Mutating a nanobody against a Burkholderiaceae transcriptional regulator

The target is a transcriptional regulator from Burkholderiaceae, or possibly one domain of it: MRSLNTRYRGFRLVASARADCDGLHAASVIIRKHGHPARSFNDLDLFHDDFDALQYATTWGRIWIEANVRSPALSQAASDR

The starting binder is a nanobody (VHH): QVQLVESGGGLVQAGGSLRLSCVVSGSASNIIPVGWYRQAPGKQRELVAAIFSNGATMYVDSVKGRFTISKDNAKKTVYLQMNSLKPEDTADYFCNLIVFSEYGEEVWGQGTQVTVSS

The two are predicted to dock like this:
């Protein structure tokens, strides 16, 4: 199993790619932040390449944070004034 | 090369409906997630809704129950059905493919203007 740790808007995202018996990789992500309940999304989709599974899971977690965390100041502070 | 073309915007009265379309042209894979974003004058671009390759959807709280994102893979088109429109929904609306940052760049289309009058 491969994993990828990233940070986004103060959250830690742990993406994983779990190989199945057919040689495909199942994408999963755990979303953590101190003071918040952890959120896990398992078996999001299957990929031939574990790198693609990790990137998909990371993208999923980022979008979940955007949809469920209302902090416009954090998302705007580094990009556009 | 991938291009996204938004359409379907216009002027509508509060309580009305619009359906936006995002046509993806080029060699983009149908497994890449698509997001709809909006930007009101003087404000930052914000996520509205997303649809993933497996059909899963996510919405921001301000549009839940009013907006529906969907896709037609055969037409390479992603839709945003906007119901019960409010003046605060007035913005330029953009769609974008979510690509892995290390292997591509984020590209924004022209957008489509939605104006909701009271």
């Amino acid at each position: 199993m491969r994993s990828l740790n990233t940070r986004y808007r103060g959250f830690r995202l742990v993406a994983s790619a779990r190989a199945d018996c057919d040689g495909l990789h199942a994408a999963s992500v755990i979303i953590r932040k101190h003071g918040h309940p952890a959120r896990s999304f398992n078996d999001l989709d299957l990929f031939h390449d574990d790198f693609d599974a990790l990137q998909y899971a990371t993208t999923w977690g980022r979008i979940w944070i955007e949809a469920n965390v209302r902090s416009p100041a954090l998302s705007q502070a580094a990009s556009d004034r | 090369q991938v291009q996204l073309v938004e359409s379907g915007g216009g002027l509508v009265q509060a309580g009305g409906s619009l359906r936006l379309s995002c046509v993806v042209s080029g060699s983009a894979s149908n497994i890449i997630p698509v997001g709809w974003y909006r930007q009101a004058p003087g404000k930052q671009r914000e996520l509205v809704a997303a649809i993933f390759s497996n059909g899963a959807t996510m919405y921001v709280d301000s549009v839940k129950g009013r907006f529906t994102i969907s896709k037609d893979n055969a037409k390479k088109t992603v839709y945003l059905q906007m119901n019960s429109l409010k003046p605060e929904d007035t913005a330029d609306y953009f769609c974008n493919l979510i690509v892995f940052s290390e292997y591509g760049e984020e590209v924004w289309g022209q957008g489509t203007q939605v104006t909701v009058s009271s």

The target site consists of a helical surface running from Asp52 to Ala67 and a nearby stretch of strand that includes Asp45 and Phe47. The nanobody approaches it with its three binding loops, CDR1, CDR2 and CDR3. All structures and outcomes here are computed, and none has been checked by experiment. Residues are numbered sequentially along each chain, without an antibody numbering scheme. Every mutation is in the binder, and each trial is compared with the current lead, initially the starting design.

1. What happens with valine in place of Ile31, methionine in place of Phe52 and histidine in place of Asn54? Predicted affinity is far lower. In CDR2, Phe52 lies against the target's Tyr56, Trp60 and Ile63, and Asn54 hydrogen-bonds to the backbone of target Leu44, while Ile31 in CDR1 is peripheral. The variant cannot be placed reliably. Losing the ring at 52 may contribute, but no mutation is tested alone.

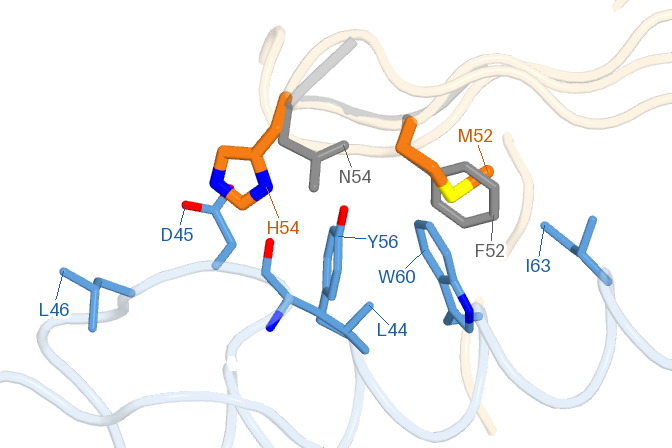
Methionine for Phe52 and histidine for Asn54, laid onto the earlier pose near target Leu44, Tyr56, Trp60 and Ile63, with old side chains gray, new ones orange and target residues blue. Dashes in these pictures mark polar contacts in a single prediction; the text counts only contacts that most of the models share.

2. How does the binder fare with tyrosine in place of Phe52, valine in place of Tyr59 and glutamate in place of Tyr103? These are predicted to impair binding severely, and no dependable pose emerges. The two original tyrosines make little or no target contact. Suspicion therefore falls on position 52, where the added hydroxyl may be awkward to bury among hydrophobic groups.

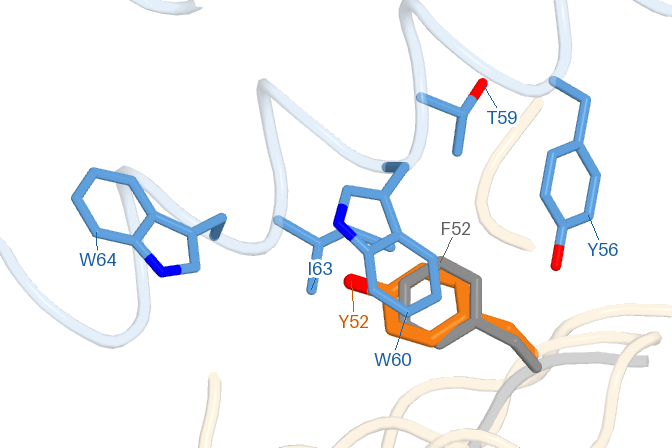
Tyrosine for Phe52, laid onto the earlier pose beside target Tyr56, Thr59, Trp60, Ile63 and Trp64.

3. What follows from tyrosine in place of Asn54, threonine in place of Ile98 and tryptophan in place of Phe100? The set is predicted to be damaging. Tyr54 trades the backbone hydrogen bond for contact with target Phe47. In CDR3, Thr98 gives up isoleucine's contact with target Ile63, and Trp100 finds no stable partner. The pose shifts: binder Leu47 and Val60 gain contacts, but Ala56 leaves target Trp60 and Met58 leaves target Trp64, apparently a poor exchange.

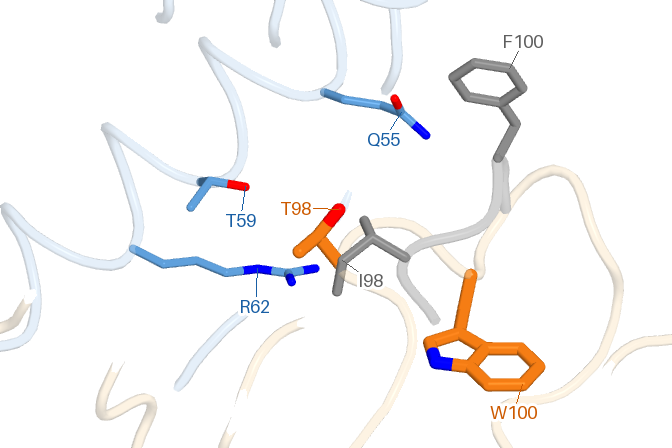
Tryptophan for Phe100 and threonine for Ile98 near target Gln55, Thr59 and Arg62, with the old binder laid onto the new pose.

4. What is the effect of glycine in place of Phe100? Predicted affinity is lower, and the binding pose becomes uncertain. Phe100 only grazes target Thr59 at this stage, so its contacts do not explain the loss. Glycine may leave CDR3 too flexible.

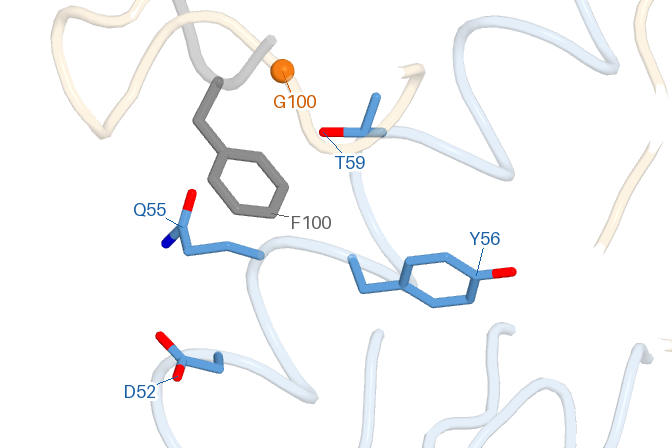
Glycine for Phe100, with target Asp52, Gln55, Tyr56 and Thr59.

5. What comes of glycine in place of Asn54, valine in place of Ile98 and proline in place of Gly104? Together they are predicted to improve binding, and all three enter the current lead. The new residues merely brush target Asp45, Thr59 and Gln55, respectively. The gains lie elsewhere: binder Ile32 meets target Tyr56, and framework Tyr37 hydrogen-bonds to target Glu66. Smaller side chains and a stiffer CDR3 may let the binder settle more snugly.

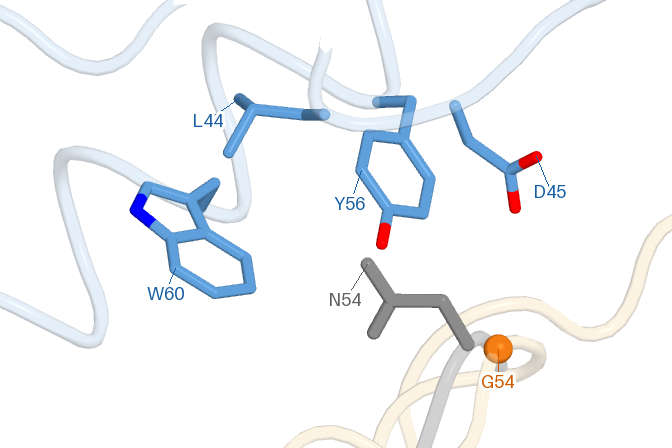
Glycine for Asn54, with target Leu44, Asp45, Tyr56 and Trp60.

6. How do tyrosine in place of Pro33, tryptophan in place of Tyr59 and glutamate in place of Phe100 affect binding? Predicted affinity is higher, making this the current lead. Tyr33 in CDR1 keeps proline's contacts with target Thr59 and Ile63, and Trp59 still only skims target Ala67. Glu100 moves from target Gln55 to Asp52, an unfavorable pairing of like charges. New contacts may outweigh that: binder Ile32 reaches target Gln55, Phe52 reaches target Thr59, and Gln44 reaches target Pro72.

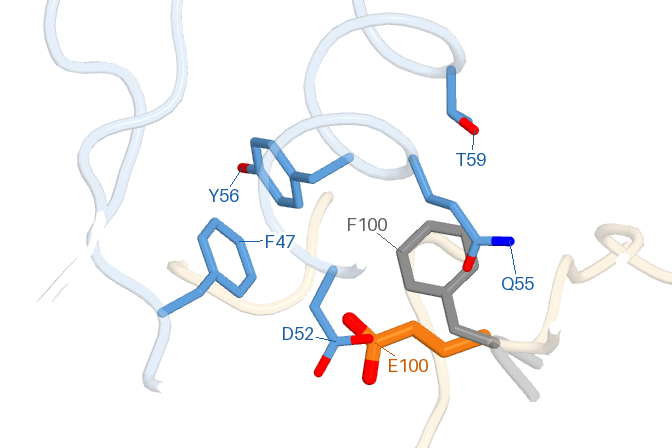
Glutamate for Phe100, with target Phe47, Asp52, Gln55, Tyr56 and Thr59.

7. What results from glycine in place of Ala50, leucine in place of Phe52 and serine in place of Glu100? The combination is predicted to be tolerated, with no clear gain, so the current lead stays. Gly50 loses a faint contact with target Ile63. Leu52 holds target Tyr56 and Trp60 but releases Thr59 and Ile63, and binder Ala56 and Gln44 also lose contacts. Ser100 replaces the repulsion from target Asp52 with a hydrogen bond, which may offset the thinner packing.

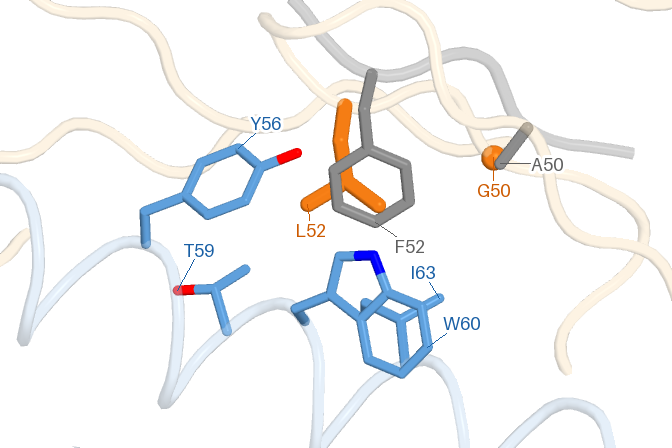
Leucine for Phe52 and glycine for Ala50, with target Tyr56, Thr59, Trp60 and Ile63.

8. Suppose CDR2 has tyrosine in place of Phe52, serine in place of Ala56 and asparagine in place of Met58: what then? Predicted affinity is much lower, and the binder adopts a different pose. All three original residues touch target Trp60, and none of their replacements does. Tyr52 also loses target Ile63, and Asn58 loses target Trp64. The likely problem is that polar groups now face a hydrophobic patch.

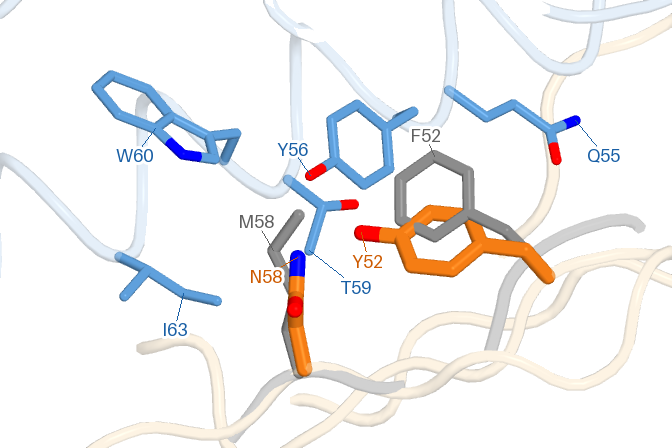
Tyrosine for Phe52 and asparagine for Met58 near target Gln55, Tyr56, Thr59, Trp60 and Ile63, with the old binder laid onto the new pose.

9. What does glutamine in place of Ile32 do? This mutation is predicted to impair binding. Isoleucine in CDR1 nestles against the target's Gln55, Tyr56 and Thr59, whereas glutamine keeps only Gln55. Binder Gln44 also parts from target Pro72. As the sole change, this is good evidence that a branched hydrophobic side chain suits the spot better than a polar amide.

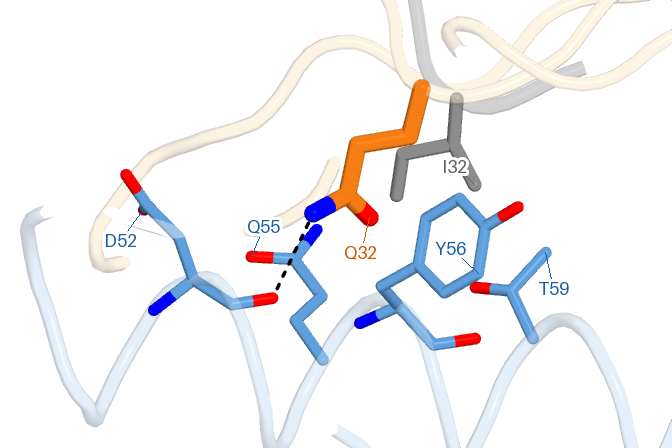
Glutamine for Ile32, with target Asp52, Gln55, Tyr56 and Thr59.

10. What is the outcome with arginine in place of Tyr33 and lysine in place of Gly54? The pair is predicted to be highly damaging, and the model finds no convincing complex. Tyr33 rests on target Thr59 and Ile63, while Gly54 sits lightly against target Asp45 and Tyr56. Long, charged side chains may be hard to accommodate at either spot, even with an aspartate near the lysine.

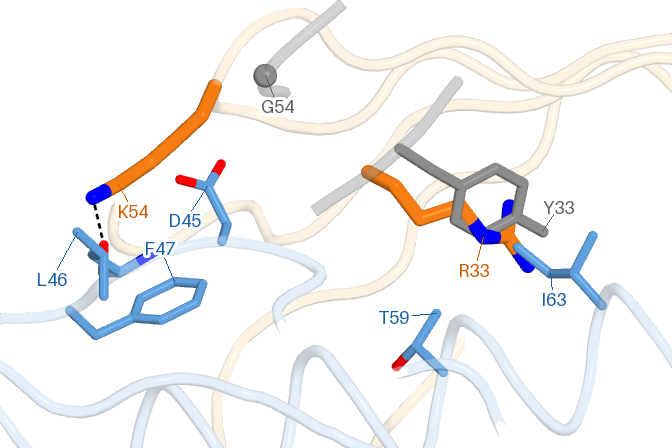
Lysine for Gly54 and arginine for Tyr33, with target Asp45, Leu46, Phe47, Thr59 and Ile63.

11. What happens when CDR3 has phenylalanine in place of Glu100 and arginine in place of Glu102? Predicted affinity is higher, and both join the current lead. The restored Phe100 ends the repulsion from target Asp52 and now fits among the target's Phe47, Asp52, Gln55 and Tyr56. Arg102 has no lasting contact, where glutamate touches target Phe51, and binder Gln44 and Pro104 lose contacts too. The ring is the likelier source of the gain, though it is not isolated.

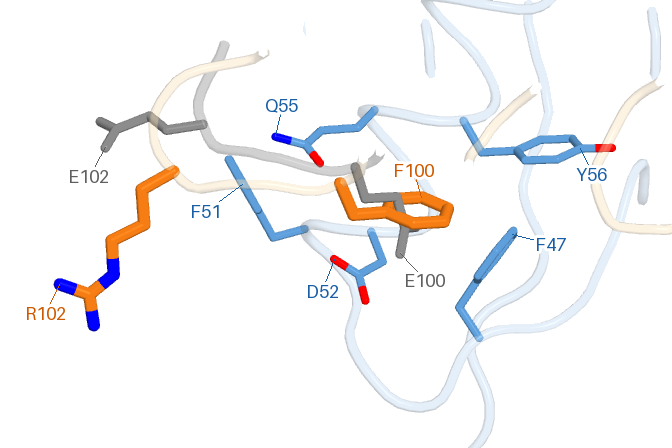
Phenylalanine for Glu100 and arginine for Glu102, with target Phe47, Phe51, Asp52, Gln55 and Tyr56.

12. How does the design respond to isoleucine in place of Phe52, phenylalanine in place of Ser53 and proline in place of Ala56? Predicted affinity is sharply lower. Ile52 loses only target Thr59, Phe53 makes a backbone hydrogen bond to target Tyr56, and Pro56 stays on target Trp60. Binder Met58 takes over from Val60 at target Ala67. Such modest changes do not account for so large a loss, though strain within CDR2 is one possibility.

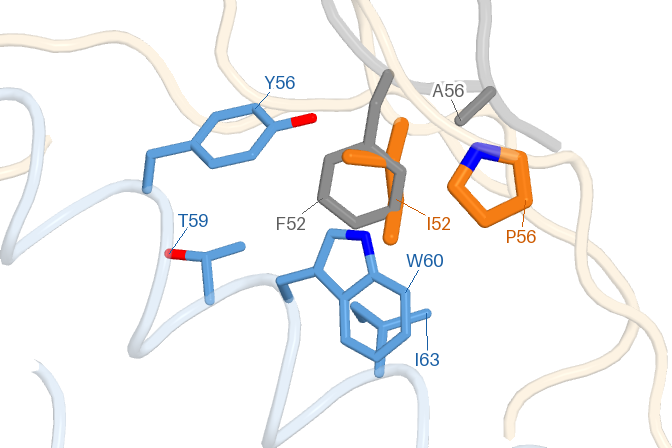
Isoleucine for Phe52 and proline for Ala56, with target Tyr56, Thr59, Trp60 and Ile63.

13. What about phenylalanine in place of Ile32, tryptophan in place of Met58 and phenylalanine in place of Val98? They are predicted to impair binding greatly, leaving no trustworthy pose. Ile32 already fits against the target helix, and Met58 spans the target's Trp60, Ile63 and Trp64, while Val98 just reaches target Arg62. Adding a rigid ring to every loop probably overcrowds the interface.

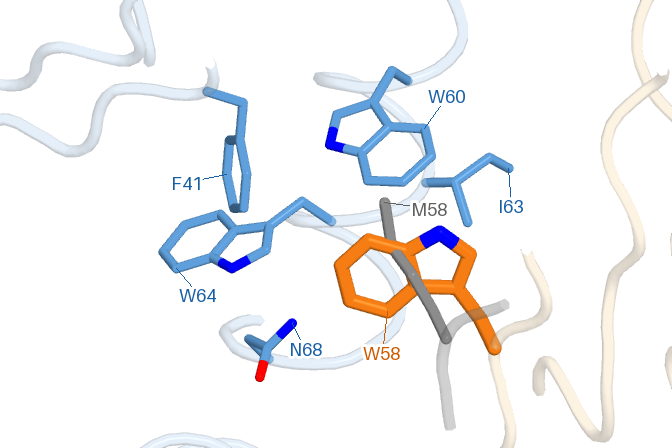
Tryptophan for Met58, with target Phe41, Trp60, Ile63, Trp64 and Asn68.

14. What is the effect of alanine in place of Tyr33? It is predicted to be advantageous and is carried into the current lead. Alanine makes only slight contact with target Thr59 and Ile63, where tyrosine sits firmly. In exchange, binder Ala50 closes on Ile63 and Val98 on Thr59. This suggests that the large ring holds its neighbors away from the helix.

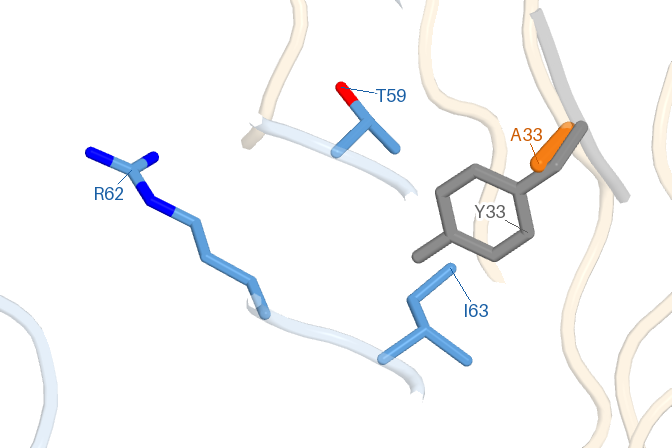
Alanine for Tyr33, with target Thr59, Arg62 and Ile63.

15. What follows from serine in place of Gly54 and serine in place of Arg102? Predicted affinity is essentially unchanged, and the current lead is kept. Ser54 adds a hydrogen bond to target Tyr56, while Ser102 grazes target Gln55 just as arginine now does. A hydrogen bond may bring little when it merely replaces one with water, and the charge at 102 appears dispensable.

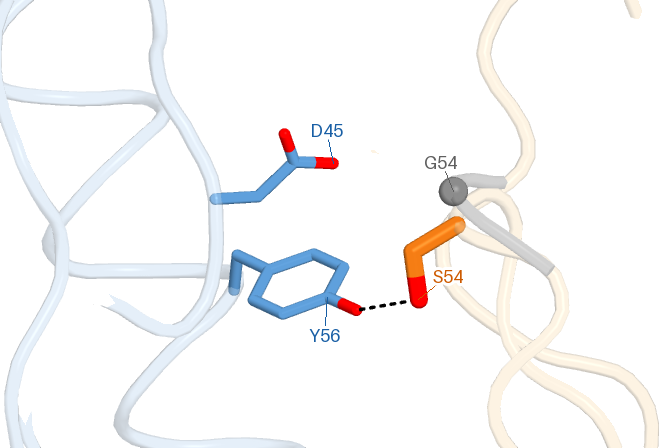
Serine for Gly54, with target Asp45 and Tyr56.

16. How does the binder fare with tyrosine in place of Ala50, leucine in place of Ser53 and tyrosine in place of Phe100? The trio is predicted to be very damaging. Tyr50 still meets target Ile63, and Leu53 stays marginal. Tyr100 loses the target's Phe47 and Tyr56, and binder Ser101 loses its backbone hydrogen bond to target Gln55. The hydroxyl may push the ring from its niche, though added bulk at 50 could also matter.

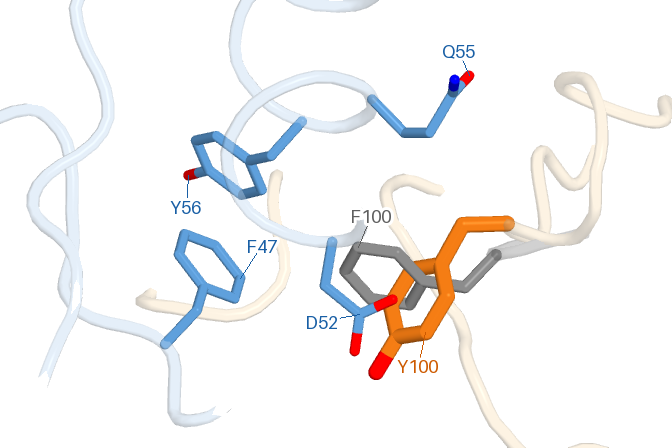
Tyrosine for Phe100, with target Phe47, Asp52, Gln55 and Tyr56.

17. What comes of glutamate in place of Met58, isoleucine in place of Val98 and alanine in place of Pro104? Predicted affinity is lower. Ile98 keeps valine's contact with target Thr59, and Ala104 only brushes target Gln55. Glu58 retains target Ile63 but loses Trp60 and Trp64, so a charge facing the tryptophans is the most plausible cause.

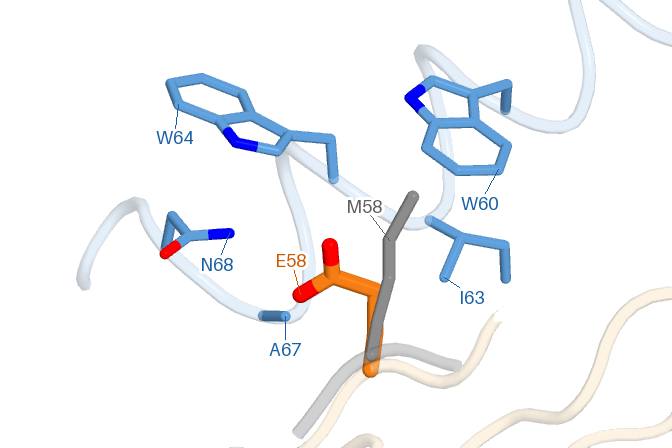
Glutamate for Met58, with target Trp60, Ile63, Trp64, Ala67 and Asn68.

The best design overall comes from trial 14, with a confidently modelled interface and a predicted affinity far higher than at the start. It carries Ala33, Gly54, Trp59, Val98, Arg102 and Pro104, with Phe100 restored: QVQLVESGGGLVQAGGSLRLSCVVSGSASNIIAVGWYRQAPGKQRELVAAIFSGGATMWVDSVKGRFTISKDNAKKTVYLQMNSLKPEDTADYFCNLVVFSRYPEEVWGQGTQVTVSS

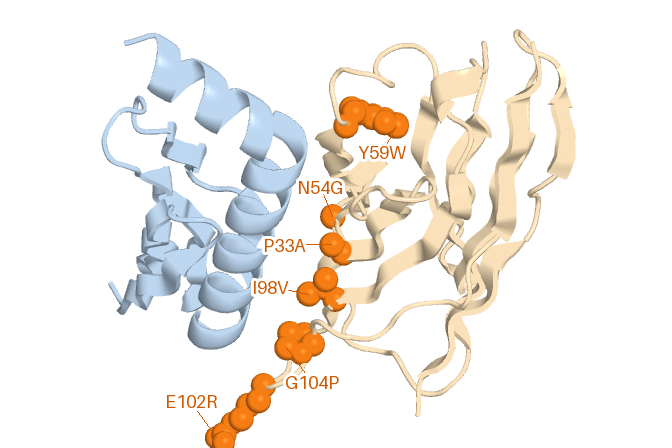
The whole final complex, with the target pale blue, the binder pale orange and side chains that differ from the start as orange spheres.

The predictions favor a binder that covers this target's helix with closely fitting hydrophobic side chains. Phe52, Ala56 and Met58 cover the patch around target Trp60, with Phe52 extending to target Tyr56 and Met58 to target Trp64. Leucine at 52 is tolerated in one combination. Ile32 supplies a branched side chain against target Gln55, Tyr56 and Thr59, and Phe100 sets a nonpolar ring by target Phe47 and Tyr56. Compact residues are favored at 33, 50 and 98, beside target Thr59 and Ile63, as is glycine or serine at 54. At the edges, binder Tyr37 and the Ser101 backbone hydrogen-bond to target Glu66 and Gln55, respectively, while framework Leu47 and Val60 lie against target Ala67.

The predictions argue against polar or charged side chains at 32 and 58, tyrosine at 52, glycine or tyrosine at 100, an acid beside target Asp52, and extra bulk where the fit is already close. Most of these lessons are inferred from combined mutations, and only those for Ile32, Ala33 and glycine at 100 rest on single changes.